Design review: a 64-residue minibinder on the strand face of a DUF2808 domain-containing protein

The most distinctive feature of this site is a phenylalanine that lies open on a strand, a greasy aromatic ring in a neighborhood crowded with lysines and arginines. A binder here has two jobs at once: cover that ring with nonpolar side chains, and satisfy the positive charges around it. The target is a DUF2808 domain-containing protein from Synechococcales, and the binder is a small helical protein. Every structure and every ranking below is computed; nothing has been measured at the bench.

Target sequence: MGRTLLLLTAVLWSGHSYAQTAFLDKREFSAKGGLVKVKLGVSHSRQGAVELTVRLKGAGKDDQTPGSILTESVSIVPRAFKIPPNKFRKVLISFEPKVTTRTPYFACVVYQPPVERMDRDGRAGGSMLLATESCSRFWVMP

Starting binder sequence: DELVEKFKQFIRPFMNSENPPGFEGDISIDKLKKFFRRFLKKNGAEDVSDEEFDYLLKHFDELQ

The predicted pose of the binder on its target:
């Protein structure tokens, strides 16, 4: 508890730029039942309601980098939703990994910037809002 | 440390529970905080401040 004030100082500087946050019910899962169910808690610190999308990814070049989006035999409920900052959303990811070794996966939450001025606004340069992604790594044991 | 472990013990069953009737898969953060305080009291633990709870919720992924 005494170290929380030092962490809060550093977090306050990054907190105003915080995107969506996501956390898992646990870090390790077993593939022995075939189907893996991952519970994800989602919230955000942006102003007003935002649209979020959830994705499942495999690993990239190493175990710390998200790779390709996995879609085959993957269920995400809800996959996309609009949520205000005072709410916490539970999301269920279900998939069937075929693993022979301890294998990393990433549950990712993507901020979808509003599509404003894109359909008919050719007069001024549109808003340059970028999608951002926050990922939480978990492991599947064979 | 001890607070983080209590939060793990609270949040994991909450994440796995069925939603109550009329609950759309969302819960207000204020309500979640009330549930956690009730859990702490039930387990003989000291109460959590608003700042501590907000920190836990924001950073739990990093803390576990």

The exposed ring is the target's Phe23. A second target phenylalanine, Phe88, sits on a neighboring strand between Lys87 and Arg89, with Lys90 close behind. In the starting model, binder residues Ile11, Met15, Leu57 and Phe60 pack against target Phe23, while Phe14, Ile27 and Leu32 cover target Phe88. Around this nonpolar center, binder Asp26 pairs with target Arg89 and binder Asp61 pairs with target Arg27. The binder also has a phenylalanine at its own position 23, in a loop, where it makes no lasting contact with the target. The starting design is the first parent sequence, and each trial is compared with the parent sequence of its moment.

Trial 1 makes the edit D61Q, on the binder's third helix. It ranks lower, so the parent sequence stays. Asp61 packs on target Phe23 and Ser136, hydrogen-bonds to Ser136, and forms a salt bridge with target Arg27, which its backbone also contacts. With Gln61 the model no longer places the binder reliably, so no new contacts can be read. A likely factor is charge: glutamine is neutral and cannot replace the salt bridge to arginine.

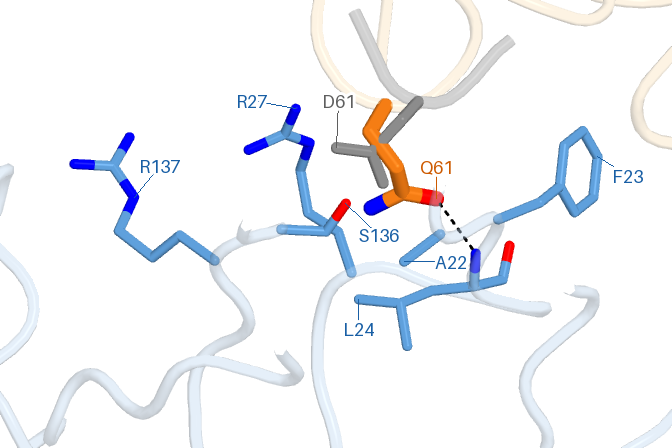
Close-up of D61Q, with the old side chain in gray, the new one in orange and target residues including Phe23, Arg27 and Ser136 in blue. The close-ups each come from a single predicted structure, whose polar contacts are dashed; only those that persist from model to model count as bonds in the text.

Trial 2 makes the edit I29Y, at the second helix. This version also ranks lower, and the parent sequence is kept. Ile29 packs on target Asn86 and Lys87, and its backbone pairs with the backbone of Asn86. The tyrosine version has no dependable placement, so its contacts are unknown. Tyrosine is much bulkier than isoleucine, and the extra size may be hard to fit where the backbones run this close.

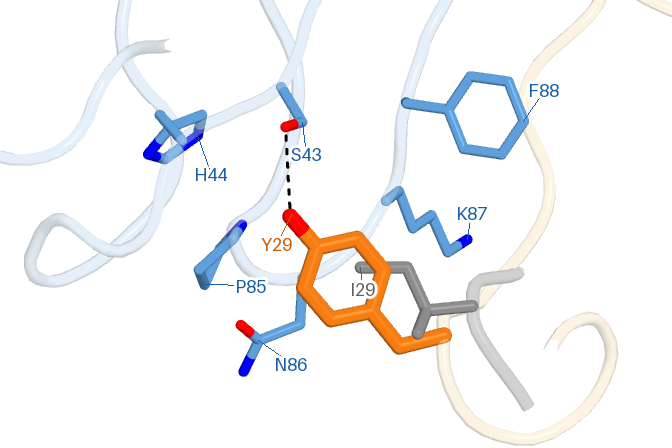
Close-up of I29Y beside target residues Asn86, Lys87 and Phe88.

Trial 3 combines N19K/F60A, one edit in a loop and one on the third helix. Together they rank lower, and neither is carried forward. Asn19 hydrogen-bonds to target Lys90, and Phe60 packs on target Phe23. No trustworthy pose emerges for the double edit. Lysine would bring a positive charge toward another lysine, and alanine gives up an aromatic ring beside Phe23. Either could contribute, and this trial cannot separate them.

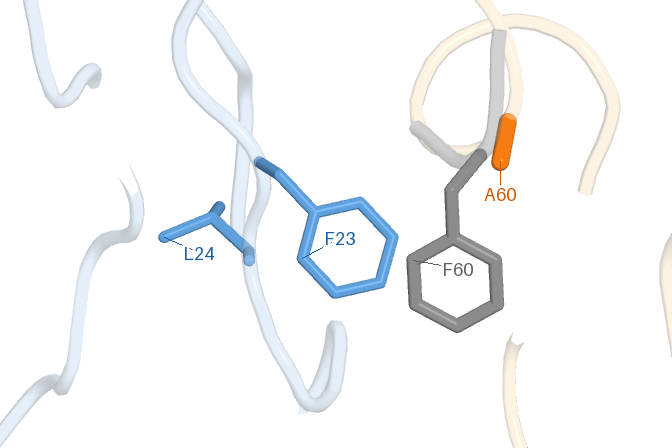
Close-up of F60A, with target residues Phe23 and Leu24.

Trial 4 makes the edit K58Q, on the third helix. It ranks level with the parent sequence, which therefore stays in place. Lys58 only grazes target Thr21 and Ser45, and Gln58 does the same. Elsewhere, binder Leu3 now packs on target Arg3, while Met15 loses its packing on Lys90 and Leu32 its packing on Phe88. A side chain with so little contact before and after may simply have little to change.

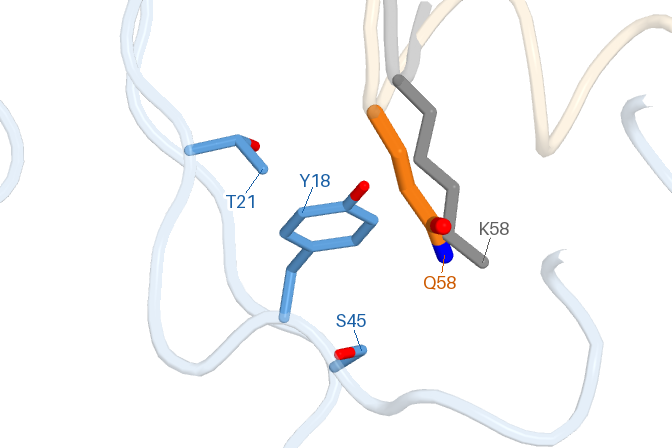
Close-up of K58Q, near target residues Tyr18, Thr21 and Ser45.

Trial 5 makes the edit M15A, on the first helix. It ranks far lower, and the methionine remains. Met15 is the busiest side chain in the starting interface, packing on target Phe23, Asp25, Lys39, Leu40, Gly41, Phe88 and Lys90. With alanine the model loses confidence in where the binder sits. The probable reason is size: alanine is too small to fill the space that methionine occupies between the two phenylalanines.

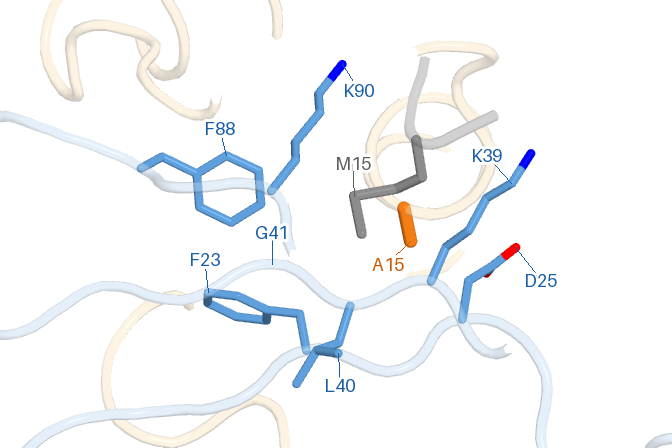
Close-up of M15A, surrounded by target residues including Phe23, Lys39, Leu40 and Phe88.

Trial 6 combines F23P/D61Q, pairing a loop edit with the third-helix edit of trial 1. The pair ranks higher and becomes the new parent sequence. Pro23 packs on target Arg89, where the binder's Phe23 had no lasting contact. Gln61 gives up the salt bridge to target Arg27 but keeps a backbone hydrogen bond to it. Its side chain now hydrogen-bonds to Ser134 and to the backbone of Ala22 and Cys135, and it also packs on Ala22. Around Lys90 the contacts are exchanged: Met15 and Asn19 gain backbone hydrogen bonds, while those of Phe14 and Gly25 are lost, along with Met15's packing. Binder Pro21 also now packs on Leu92. D61Q alone ranks lower in trial 1, so the gain appears to depend on F23P being present, although F23P is not tested by itself. Glutamine's uncharged amide suits the polar groups it meets here.

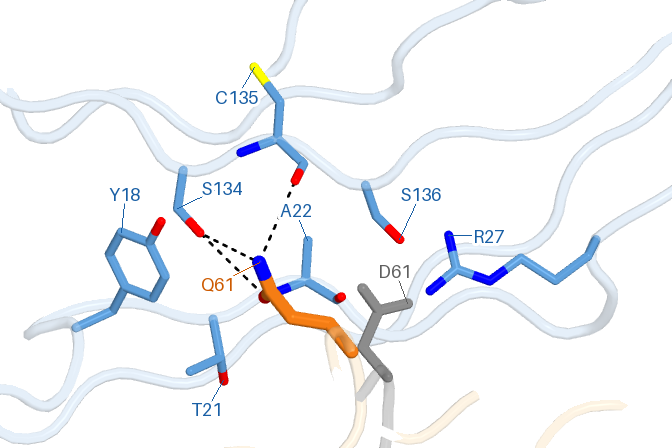
Close-up of D61Q in the F23P/D61Q pair, with target residues including Ala22, Arg27, Ser134 and Cys135.

Trial 7 makes the edit P20M, in the loop after the first helix. It ranks lower, and Pro20 is retained. Pro20 touches target Lys90 only lightly, whereas Met20 packs on it. That local gain comes with losses nearby: the backbone hydrogen bonds from Ser17 and Asn19 to Lys90 disappear, as does Pro21's packing on Leu92. Methionine is more flexible than proline, which may leave this loop less well held.

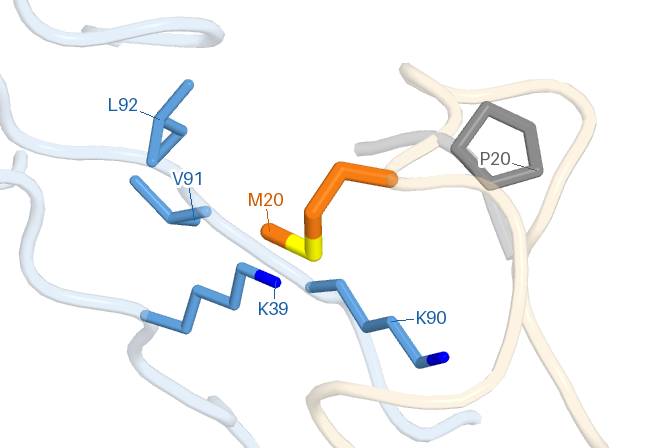
Close-up of P20M, with target residues Lys39, Lys90, Val91 and Leu92.

Trial 8 makes the edit L57D, on the third helix. It ranks lower, leaving the parent sequence as it was. Leu57 packs on target Phe23; Asp57 finds no stable partner, and the whole binder shifts. In the new pose Lys8 packs on Phe23, Ile11 packs on Phe88, and Arg12 forms a salt bridge with Asp25. In exchange, Glu46 and Asp47 lose their contacts with target Arg3, and Tyr55 comes off Leu6. The simplest reading is polarity: a charged carboxylate is a poor substitute for leucine against an aromatic ring.

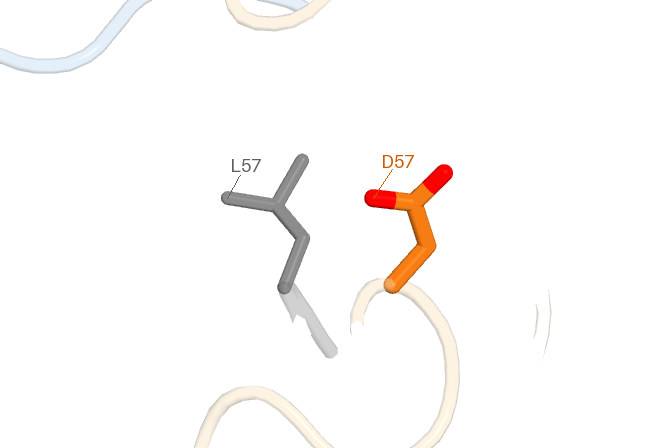
Close-up of L57D, with the old binder laid onto the new pose and no target residue near enough to be drawn.

Trial 9 makes the edit I11M, on the first helix. It ranks higher and is carried forward, joining F23P/D61Q in the parent sequence. In the previous parent, Ile11 has no lasting contact with the target. Met11 packs on both target Phe23 and Phe88, and Ser17 gains a hydrogen bond to Lys90. Methionine is longer than isoleucine and still nonpolar, which probably lets it reach both rings.

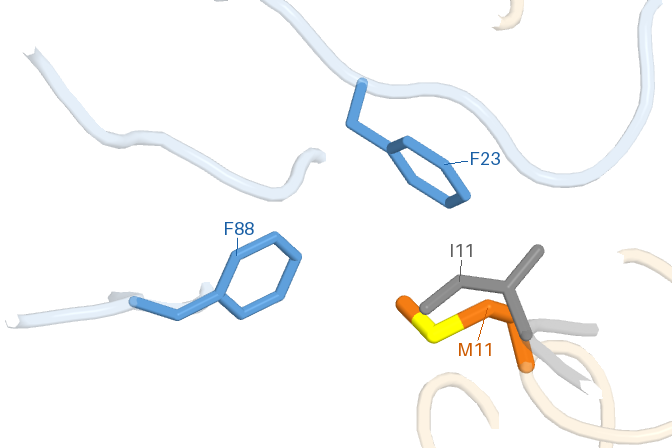
Close-up of I11M, between target residues Phe23 and Phe88.

Trial 10 makes the edit G25K, in the loop before the second helix. It ranks far lower, so glycine stays. Gly25 comes only lightly near target Phe88, and Lys25 makes no lasting contact at all. The damage appears in the surrounding loop: Pro21 leaves Leu92, Gly22 loses its backbone pairing with Lys90, and Pro23 leaves Arg89. The backbone of Asn16 does gain a hydrogen bond to Lys39. A large, positively charged side chain is an unpromising addition beside a target surface already rich in positive charge.

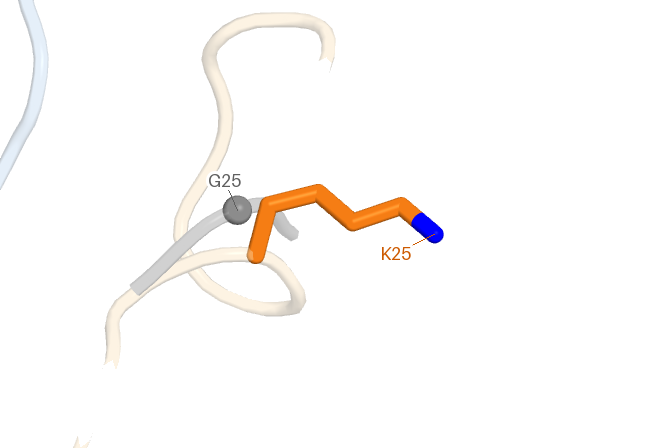
Close-up of G25K, with no target residue near enough to be drawn.

Trial 11 combines N19Q/E52D, in the loop and on the third helix. The pair ranks lower and is not adopted. At position 19 little changes, with asparagine and glutamine both making slight contact with target Lys90. At position 52, glutamate forms a salt bridge with target Arg3 and packs on Leu7, while aspartate holds neither. Leu3 also loses Arg3, and Tyr55 loses Ala10. Aspartate has the same charge but is shorter, which may leave it out of reach, though the trial does not isolate either edit.

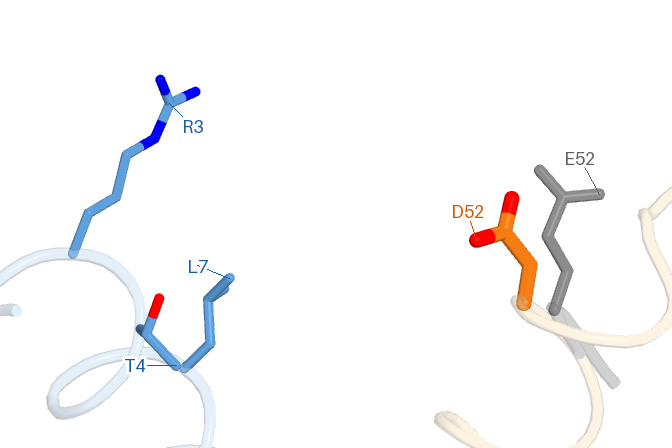
Close-up of E52D, with target residues Arg3, Thr4 and Leu7.

Trial 12 repeats the edit P20M, now with Met11 in the background. It ranks far lower, and Pro20 stays once more. As in trial 7, the proline touches target Lys90 only lightly. This time the methionine version has no reliable placement, so the contacts cannot show why the drop is larger. Loss of proline's rigidity remains a possible reason in both trials.

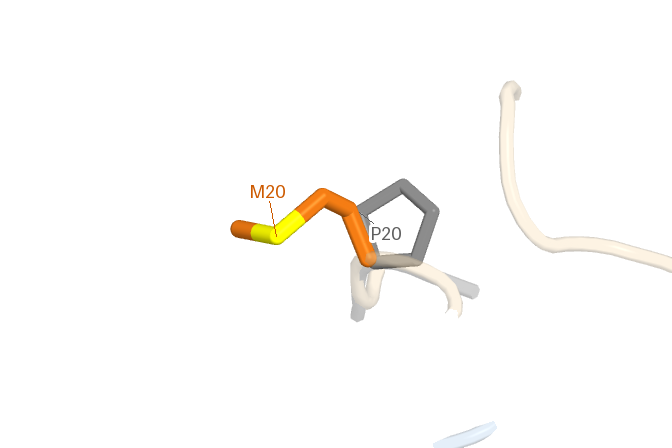
Close-up of P20M in the Met11 background, with no target residue near enough to be drawn.

Trial 13 makes the edit D26E, in the loop leading to the second helix. It ranks far lower, and aspartate is kept. Asp26 packs on target Lys87 and Arg89 and forms a salt bridge with Arg89. Glutamate carries the same charge, yet the model cannot settle on a pose for it. Since charge is unchanged, the longer side chain is the likelier problem.

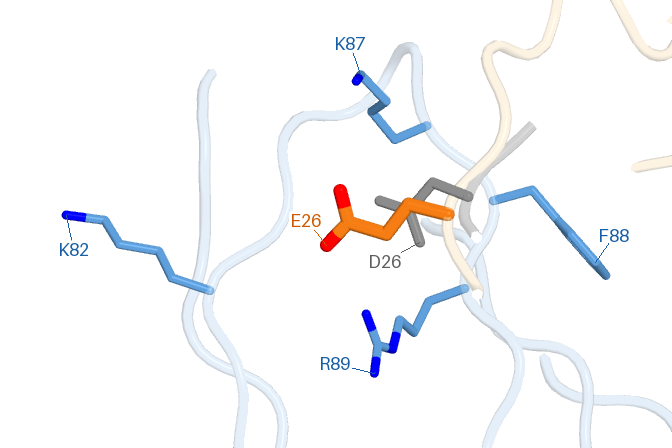
Close-up of D26E, with target residues including Lys87, Phe88 and Arg89.

Trial 14 makes the edit M15V, returning to the position of trial 5. It ranks lower, and methionine is retained. Val15 packs on the same target residues as Met15 does: Phe23, Asp25, Lys39, Leu40 and Phe88. Asn16 even gains contacts, packing on Asp25 and forming a backbone hydrogen bond to Lys39. The listed contacts therefore do not explain the result. Valine is smaller than methionine, so it may fill the same space less fully.

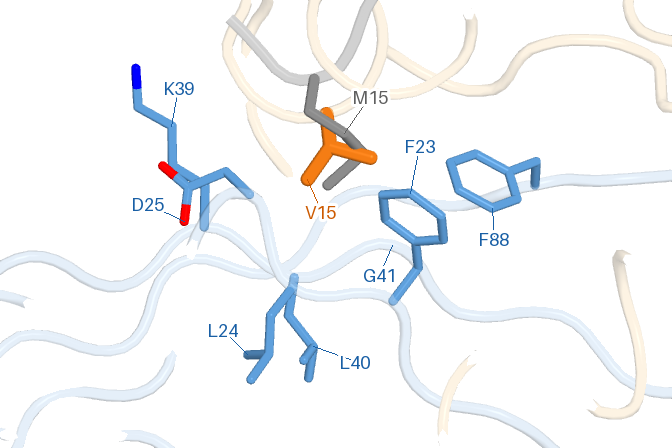
Close-up of M15V, among target residues including Phe23, Lys39, Leu40 and Phe88.

Trial 15 makes the edit N16E, near the end of the first helix. It ranks lower, and the parent sequence does not change. Asn16 hydrogen-bonds to target Lys39, while Glu16 makes only slight contact with it. A negative charge near a lysine looks attractive on paper, but the model shows no salt bridge here. Glutamate's greater length may suit this spot less well than asparagine.

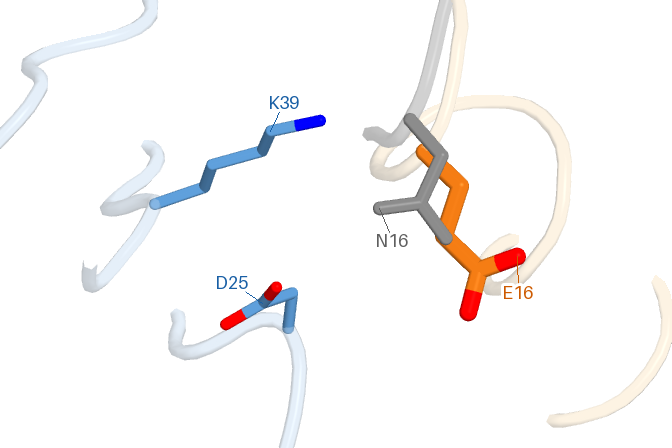
Close-up of N16E, with target residues Asp25 and Lys39.

Trial 16 combines M11E/M15R, both on the first helix. The double edit ranks far lower and is left behind. Met11 packs on target Phe23 and Phe88, and Met15 packs on those two along with Asp25, Lys39 and Leu40. No dependable pose remains once both are charged. Replacing two nonpolar side chains at an aromatic center with charged ones is a plausible cause, but the share belonging to each cannot be told.

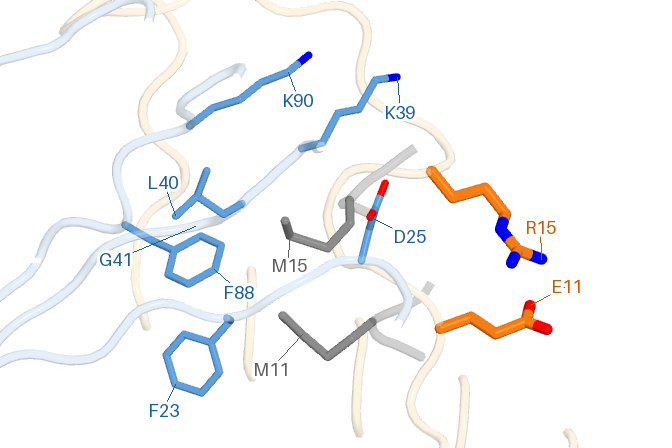
Close-up of M11E/M15R, with target residues including Phe23, Asp25, Lys39 and Phe88.

Trial 17 repeats the edit K58Q, last seen in trial 4, in the current parent sequence. It ranks higher and is carried forward. Lys58 now packs on target Tyr18. Gln58 instead packs on Trp13, and its side chain hydrogen-bonds to Thr21 and to the backbone of Gln20. Nearby, Glu52 packs on Arg3, Asp54 on Trp13 and Tyr55 on Thr9. The uncharged amide plausibly suits this polar edge better than lysine's charge. The same edit makes no difference in the starting design, so its value seems to depend on the surrounding sequence.

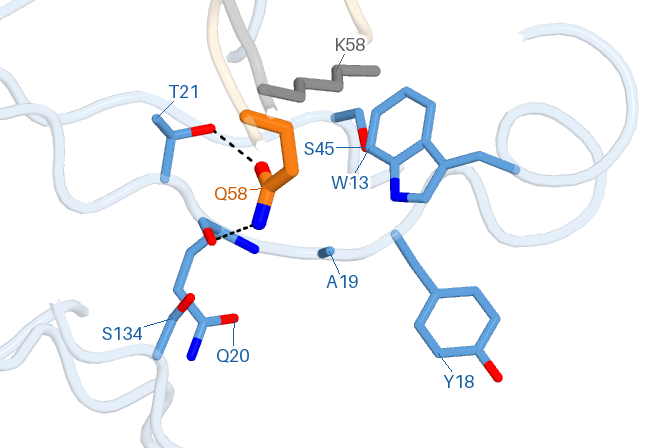
Close-up of K58Q, with target residues including Trp13, Tyr18, Gln20 and Thr21.

This last version, carrying I11M, F23P, K58Q and D61Q, is the best of the series and ranks far higher than the starting design. Its interface is modelled with confidence.

Final binder sequence: DELVEKFKQFMRPFMNSENPPGPEGDISIDKLKKFFRRFLKKNGAEDVSDEEFDYLLQHFQELQ

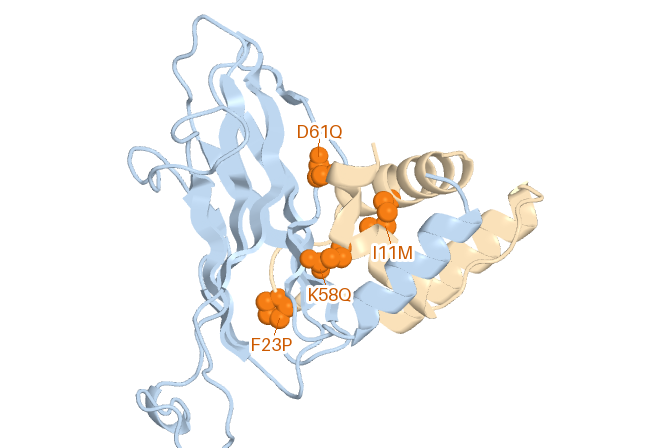
The whole final complex, with the target in pale blue, the binder in pale orange and the side chains that differ from the start as orange spheres.

Taken together, the predictions favor a binder built around target Phe23 and Phe88. Positions 11 and 15 want long, nonpolar side chains, and methionine serves at both. At 15, alanine and valine each rank lower, and the charged pair at 11 and 15 ranks far lower. Leucine at 57 belongs to the same center, where aspartate fails to replace it. Phe60 also covers Phe23, though its importance is less certain because it is edited only alongside Asn19.

The positive rim asks for precise partners rather than just negative charge. Aspartate at 26 is favored for Arg89, and the longer glutamate is not. Asparagine at 16 is favored near Lys39 over glutamate. Glutamate at 52 looks suited to Arg3, but the evidence comes from a paired edit. The loop along Lys90 appears to want its proline at 20 and its small, uncharged glycine at 25, and isoleucine at 29 ranks above the bulkier tyrosine.

Along the third helix, glutamine at 58 and 61 can serve the polar edge formed by Gln20, Thr21, Ala22, Ser134 and Cys135, but both depend on context. Gln61 helps only in company with Pro23, and Gln58 only in the later background. The patterns to avoid are charge against the two phenylalanines, added positive charge beside the lysines and arginines, and changes of side-chain length where a close polar contact is already in place.